Substitutions in an antibody Fv modelled against a bacterial cupin domain-containing protein

Target, a cupin domain-containing protein: MSVFPDIVRRLPEAGLSIDGLTIHISHSDTHEVWFLHSEAPVDYPPHAHSAQWGIVLTGEIEITMQGKRRCFAKGDSYYLPEGVEHSVKMSAGYAEIIFVNEPDFLGRTAAASRAID

Starting Fv, numbered sequentially along each chain: VH: DVQLQESGPSLVKPSQTLSLTCSVTGDSIDDLDLSWIRKFPGNRLEYMGYVNESDRSFYNPSLKSRISITRDTSKNQYYLDLNSVTTEDTATYYCANWVTDYWGQGTLVTVSA VL: DIVLTQSPATLSVTPGNSVSLSCRASQSVSISLHWYQQKSHESPRLLIKYAKTLVSGIPSRFRGRGRGTRFRLSINSVETEDFGMYFCQQVVFLLKTFGGGTKLEIK

Computed backbone of the complex, before any changes:
């Protein structure tokens, strides 16, 4: 069950979805907002990308960055600088809102998915 | 200093299962996420999937019905099983860590009757 | 699927000259693109990670640039040991994909 309301769930989803992970995307010319929900636990290996700010809505996320492990739960926020490698573990039923400082990242995948309709 | 070495058969018959082992040695071999990648004739590379430190796997969707990637932490070994092979599965198979700065030497597997 | 298109397919160069190799993604991959070199009978060798970060031990004549859908690998003053195949790879999520490669050969 998604914690996101219908107005969010009507947003395009990323077309390259990972099993059990759903990302709804609000796209703009300067950034993307991701509405992320995970049905099952996620264990995502080290990666880096553009700067990201996240706020946890439900469940827990463990972020390992530069050898330091930090846990975030409902109401917590975190910041990941661009280019800094990190790995994440998400609990089952996890949800967060993510602000990504990248104007055309996952949103193009969502647009392509709609066009296939 | 991590070293990866692929081993297994060099010839497999169509419809059989291709089974390869990646043996890992070196200083920091605990918690190694390991990927399998193959290179077809003609230099096309394909990412096959990985298994992580929590024994969770991800598979390329094109292979998902046929592939299994597992590990045995007591032996520092990782395994690739590819079922129902055809001649299109002829390739050099590599294991590599997740960040792909360590690669095995590769093993050529030919699928032929 | 994210498709990576490398060009040119083959690039002939005289040692000492500089070259630039292109990788284009079918959709944005942000900075999540790696470059590899593979010489005959060797395993791939990571050169550049996350678009522009030079891997330790790789000569500074290699330089990566780009973001989004267009990426380049430059080699200043090509040396004889640089000939071989070059691949780009996107690493956005779990499904990584490779470009078709560029063969760098002696002119």
């Amino acid at each position: 069950m998604s914690v996101f309301p219908d107005i969010v769930r009507r947003l395009p989803e990323a077309g390259l979805s990972i099993d059990g992970l759903t990302i709804h995307i609000s796209h703009s010319d300067t950034h993307e907002v991701w509405f992320l929900h995970s049905e099952a636990p996620v264990d995502y290996p080290p990666h880096a990308h553009s700067a990201q700010w996240g706020i946890v809505l439900t469940g827990e996320i463990e972020i390992t960055m530069q050898g330091k492990r930090r846990c975030f739960a409902k109401g917590d926020s975190y910041y990941l600088p661009e280019g800094v490698e990190h790995s994440v573990k998400m609990s089952a039923g996890y949800a967060e809102i993510i602000f990504v400082n990248e104007p055309d990242f996952l949103g193009r995948t969502a647009a392509a998915s709609r066009a296939i309709d | 200093d991590v070293q990866l070495q692929e081993s297994g058969p060099s010839l497999v018959k169509p419809s059989q299962t291709l089974s390869l082992t990646c043996s890992v040695t070196g200083d920091s071999i605990d918690d190694l996420d390991l990927s399998w990648i193959r290179k077809f004739p003609g230099n096309r590379l394909e990412y096959m999937g990985y298994v992580n430190e929590s024994d969770r796997s991800f598979y390329n969707p094109s292979l998902k019905s046929r592939i299994s990637i597992t590990r045995d932490t007591s032996k520092n070994q990782y395994y690739l099983d590819l079922n129902s092979v055809t001649t299109e599965d002829t390739a050099t198979y590599y294991c590599a860590n997740w960040v792909t700065d360590y690669w095995g030497q590769g093993t050529l597997v030919t699928v032929s009757a | 699927d994210i498709v990576l298109t490398q060009s040119p397919a083959t690039l002939s160069v005289t040692p000492g000259n500089s070259v630039s190799l292109s990788c284009r993604a079918s959709q944005s991959v942000s900075i999540s693109l790696h470059w590899y070199q593979q010489k005959s009978h060797e395993s791939p060798r990571l050169l550049i990670k996350y678009a522009k970060t030079l891997v330790s031990g790789i000569p500074s004549r290699f330089r990566g640039r780009g973001r989004g859908t267009r990426f380049r690998l430059s080699i200043n003053s090509v040396e004889t040991e640089d000939f071989g195949m070059y691949f780009c790879q996107q690493v956005v999520f779990l499904l990584k994909t490779f470009g078709g490669g560029t063969k760098l050969e002696i002119k």

All structures and binding outcomes here come from computation rather than experiment.

The light F93I mutant is compared with the starting design, and its predicted binding is equivalent. In CDR-L3, F93 lies against target Y44 and L106 and hydrogen-bonds to Y44 through its backbone. With isoleucine the pose shifts, the side chain meets target L16 instead, and heavy S54 loses its hydrogen bond to target D43. One hydrophobic contact appears to substitute for another. The starting design remains the running best.

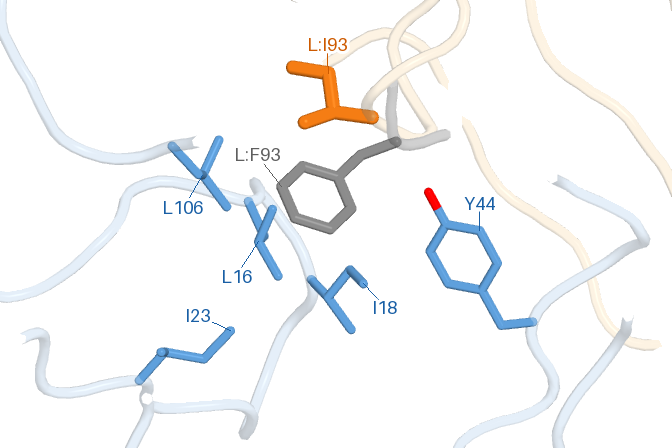
Light F93I near target L16, Y44 and L106, with the old side chain in gray, the new in orange and target residues in blue. The close-ups each come from a single predicted structure, whose polar contacts are dashed; the text counts only contacts that most of the models share.

With light S30D, Y50G and F93V, the predicted interaction suffers greatly, and no reliable pose emerges. Light S30 in CDR-L1 had hydrogen-bonded to target E102, which an aspartate would be expected to repel. Glycine removes the CDR-L2 ring that covered target H47, A48 and E85, and valine shrinks light 93. Any of these could contribute, and the mutant is dropped.

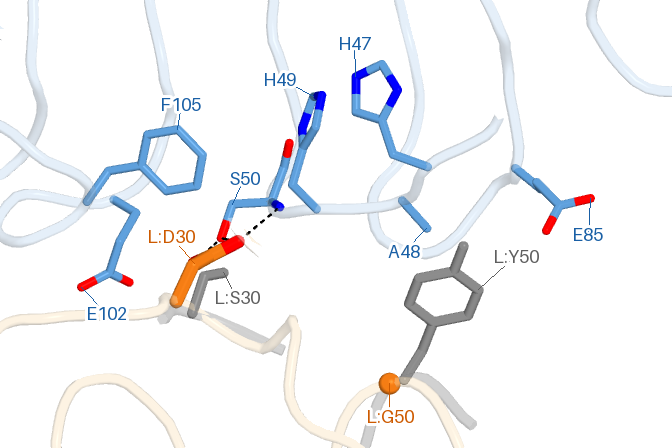
Light S30D and Y50G near target H47, A48, E85 and E102.

The heavy D33W mutant's affinity is estimated to be higher than that of the running best. The CDR-H1 aspartate only grazes target P45 and P46, whereas tryptophan spreads across target D43, Y44 and P45, and heavy D31 now meets target P46. A broad ring plausibly suits this proline-rich surface better than a small charged group. Heavy E53 loses a salt bridge to target K89 but also escapes the like charge of target D43, and heavy S54 loses its bond to D43. This mutant becomes the running best.

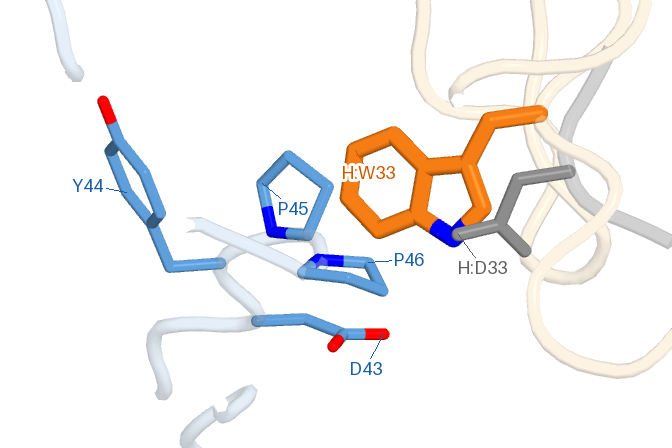
Heavy D33W beside target D43, Y44, P45 and P46.

Introduced together, heavy N52M, light I31V and light F93S are predicted to impair binding severely. Heavy N52 had only skimmed target D43, while light I31 rested against target H49 and E82, and light F93 against target L16 and L106. Lost hydrophobic bulk in the light chain may matter, but the mutant yields no dependable pose to test that idea and is set aside.

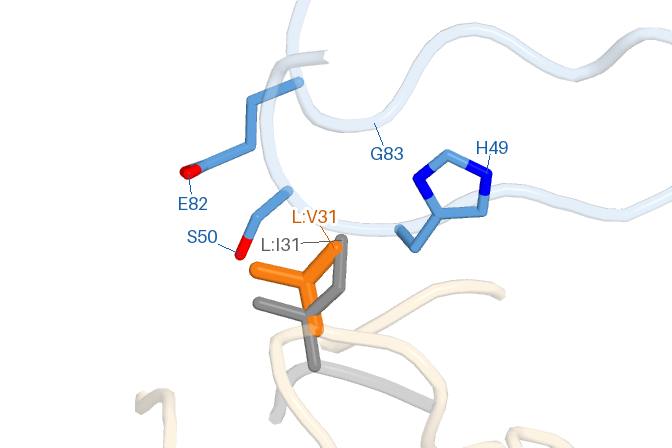
Light I31V near target H49, S50, E82 and G83.

When light K49P, Y50S and V92I are applied, binding should weaken. Proline removes the salt bridge from framework K49 to target E85, and serine gives up the tyrosine's hold on target H47, A48 and E85. Light I92 adds contact with target H47 and H49 and a backbone hydrogen bond to target Y44, which apparently cannot offset the losses. None is kept.

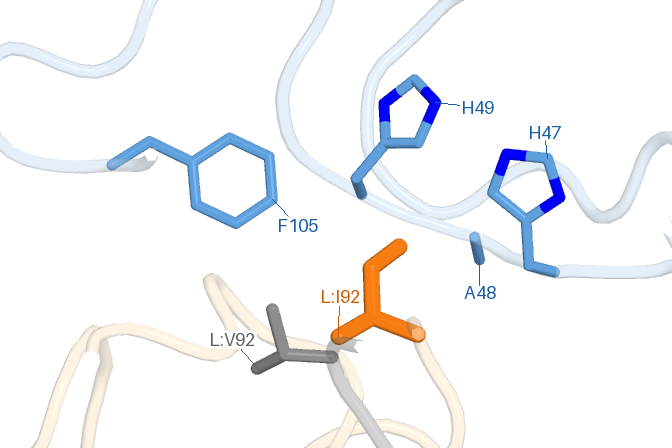
Light V92I among target H47, A48, H49 and F105.

With heavy W33I, N52I and R56Y, the complex is predicted to form less readily. Heavy I33 reaches only target P45, leaving the D43 and Y44 surface that tryptophan covered. In CDR-H2, I52 gains contact with target D43, while Y56 stays as peripheral as the arginine was. Light S30 and K49 also lose their bonds to target E102 and E85. Losing the large ring is one likely cost, and the running best stands.

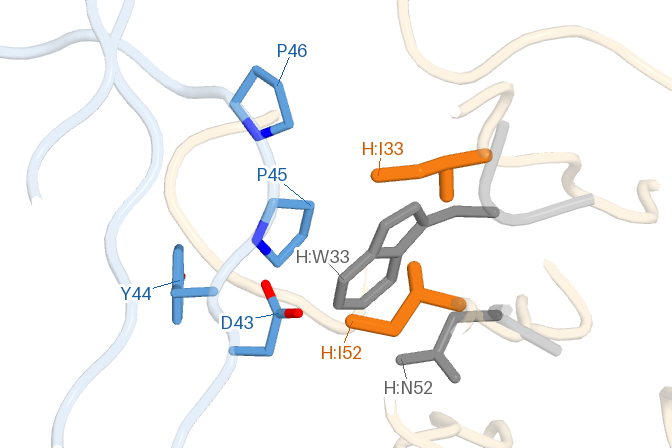
Heavy W33I and N52I beside target D43, Y44, P45 and P46.

The mutant carrying heavy D31N, heavy W33F and light S30R is judged far worse in predicted binding. Heavy N31 loses target P46, and heavy F33 retains only target P45, suggesting that a smaller aromatic ring does not replace tryptophan. Light R30 forms a salt bridge with target E32 but forfeits the serine's hydrogen bonds to target S50 and E102. The new charge pair does not rescue the combination, which is discarded.

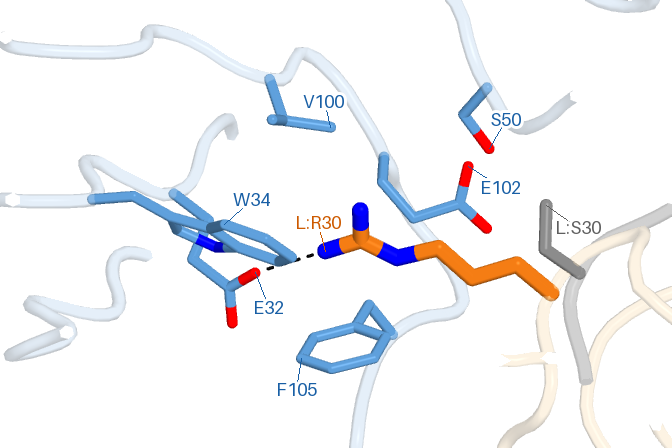
Light S30R among target E32, S50, E102 and F105.

With heavy S54N, light Y50F and light F93L, the modelled interaction is essentially unaffected. Light F50 still covers target H47, A48 and E85, although it lacks the hydroxyl that bonded to E85. Heavy N54 gains a hydrogen bond to target D43, and light L93 sits only loosely near target L16 and L106. The ring at light 50 may matter more than its hydroxyl, though gains and losses could be cancelling. The running best is unchanged.

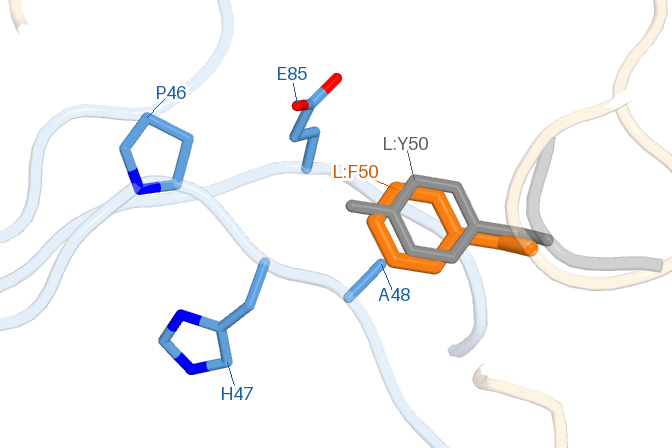
Light Y50F beside target H47, A48 and E85.

For heavy W33S, heavy W98Y and light S30G, estimated affinity is lower than that of the running best. Heavy S33 makes no lasting contact. In CDR-H3, Y98 still lies against target P45 and P46 but lacks the hydrogen bond that tryptophan made to the P46 backbone. Light G30 loses the serine's hydrogen bonds and scarcely reaches target E102 and F105. Each substitution removes something, so the cost cannot be apportioned, and none is retained.

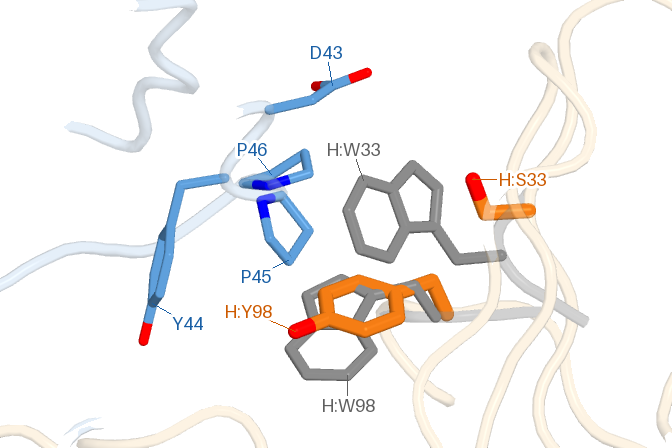
Heavy W98Y and W33S near target D43, Y44, P45 and P46.

Together, light S32L, Y50F and V92I are predicted to impair binding sharply, leaving no credible pose. Light S32 had hydrogen-bonded to the backbone of target A48, which a leucine side chain cannot do, and the larger residue may crowd the site. Y50F and V92I each appeared earlier in mutants that held a pose, so suspicion falls on S32L or the combination, without proof. The mutant is dropped.

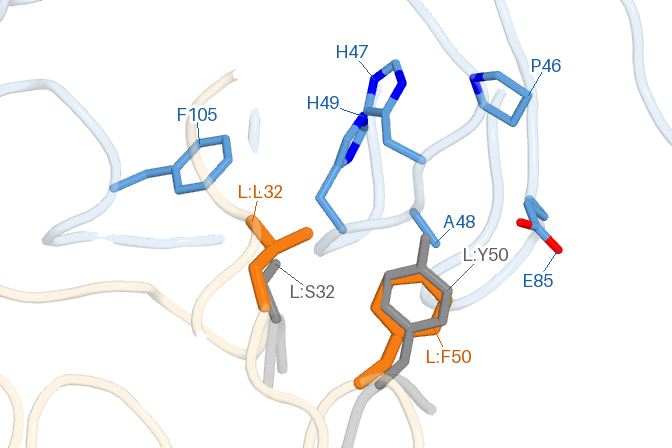
Light Y50F and S32L near target H47, A48, H49 and E85.

When heavy S57T, heavy V99R and light S32N are applied, binding should strengthen. Heavy V99 in CDR-H3 was barely within reach of target E85. Arginine lies along target P46 and forms a salt bridge with E85, as light K49 loses its own. Heavy 57 makes no steady contact either way, and light N32 gives up the serine's bond to target A48, although light F93 gains a backbone bond to target S17. The arginine is the likeliest contributor but is not tested alone. All three enter the running best.

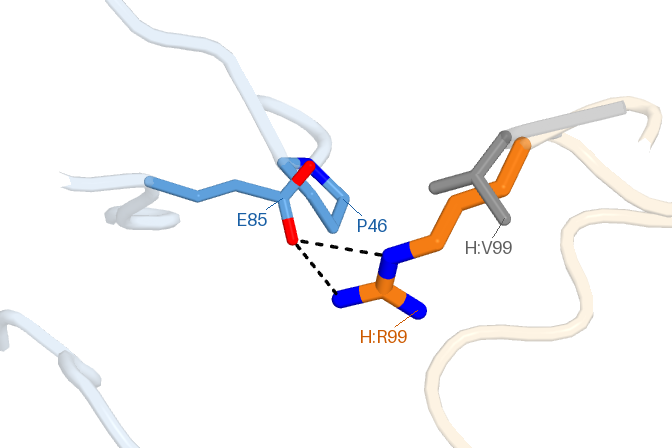
Heavy V99R beside target P46 and E85.

With light Y50L, F93L and L94Q, the complex is predicted to form far less readily. Light L50 keeps only target A48, losing H47 and E85, and light L93 makes only glancing contact. Light L94 had nestled against target I18, Y44 and P45, but the polar glutamine retains only Y44. Because F93L appeared earlier in a neutral mutant, the other two substitutions seem the likelier causes. None is carried forward.

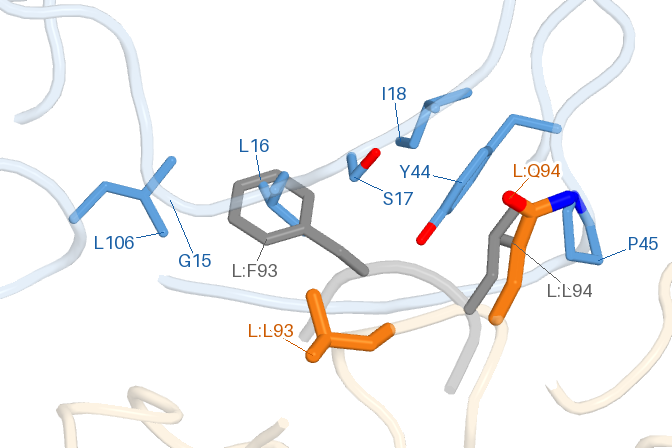
Light F93L and L94Q near target L16, I18, Y44 and P45.

The mutant with heavy T100G, light V91I and light V92L is judged better than the running best in predicted binding. Light I91 reaches target H47, where valine had no steady contact. Light L92 keeps its backbone bond to target Y44 and adds contact with target F105. The longer CDR-L3 side chains plausibly fill space beside these rings. Heavy 100 has no steady target contact before or after, so any effect there is unexplained. All three are kept.

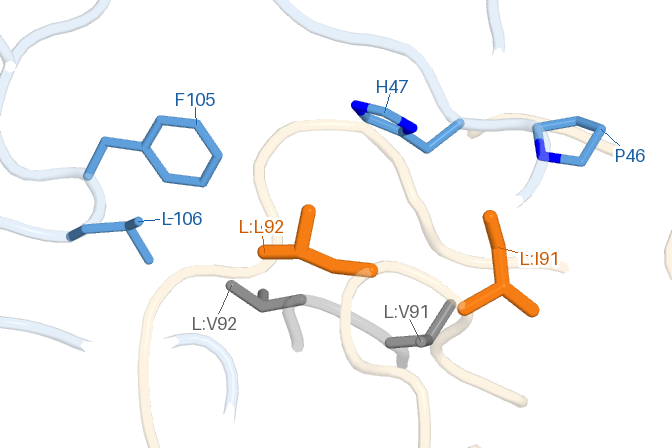
Light V92L and V91I near target H47, F105 and L106.

With light S30D alone, the predicted interaction suffers. Aspartate still touches target H49 and F105 but loses the hydrogen bond to target E102, and framework residue light R67 loses its salt bridge to the same glutamate. A negative charge beside E102 probably disturbs both, and serine stays.

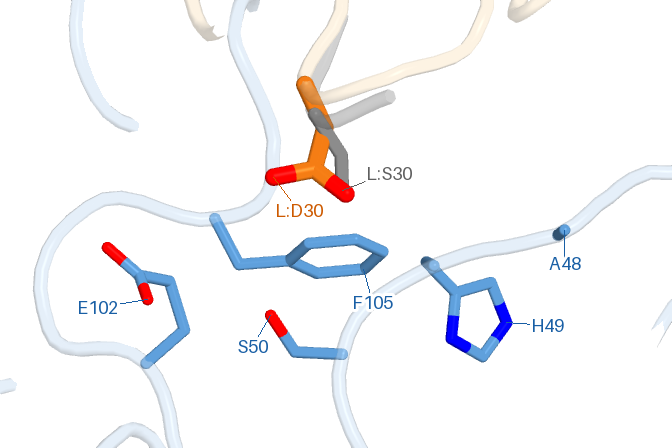
Light S30D near target H49, E102 and F105.

The light Y50H mutant's affinity is estimated to be lower than that of the running best. Histidine touches target E85 without hydrogen-bonding to it and no longer covers target H47 or A48. Light I91 also loses target H47, although light N32 picks it up. The smaller, more polar ring appears to fit this surface less well, and tyrosine stays.

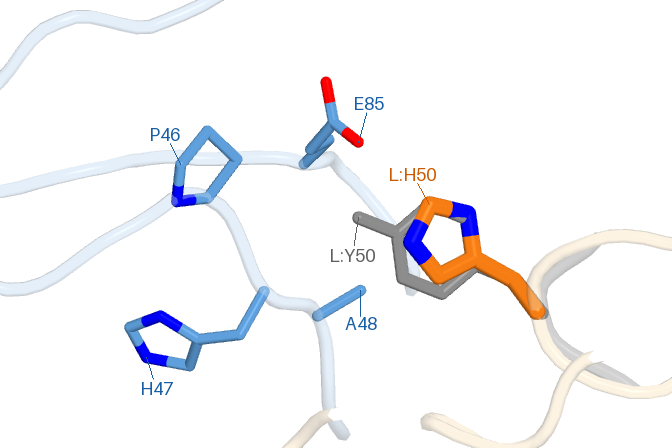
Light Y50H beside target H47, A48 and E85.

The best design overall carries heavy D33W, S57T, V99R and T100G with light S32N, V91I and V92L. Its interface is modelled with confidence, and it is predicted to bind far better than the starting design.

Final Fv: VH: DVQLQESGPSLVKPSQTLSLTCSVTGDSIDDLWLSWIRKFPGNRLEYMGYVNESDRTFYNPSLKSRISITRDTSKNQYYLDLNSVTTEDTATYYCANWRGDYWGQGTLVTVSA VL: DIVLTQSPATLSVTPGNSVSLSCRASQSVSINLHWYQQKSHESPRLLIKYAKTLVSGIPSRFRGRGRGTRFRLSINSVETEDFGMYFCQQILFLLKTFGGGTKLEIK

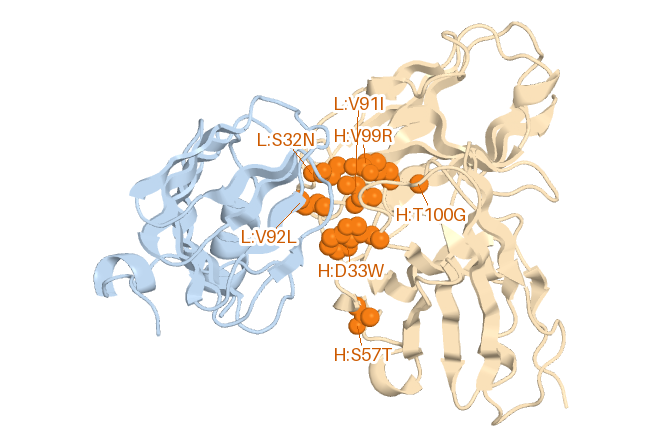
The final complex, with the target in pale blue, the binder in pale orange and side chains that differ from the start as orange spheres.

The predictions favor broad coverage of the target's D43 to H49 stretch, with tryptophans at heavy 33 and 98 over its prolines and a tyrosine-sized ring at light 50 over target H47 and A48. They favor sizeable hydrophobic residues at light 91 to 94, facing target L16, I18, Y44, H47, F105 and L106, with some latitude at light 93. The target's acidic residues suit positive or neutral hydrogen-bonding partners: heavy R99 for E85, light S30 and R67 for E102, and heavy N52 and R56 for D43. The best-supported things to avoid are aspartate at heavy 33 or light 30 and histidine at light 50. Smaller replacements for the tryptophans, leucine at light 32 and glutamine at light 94 also look unfavorable, although those appear only in combinations.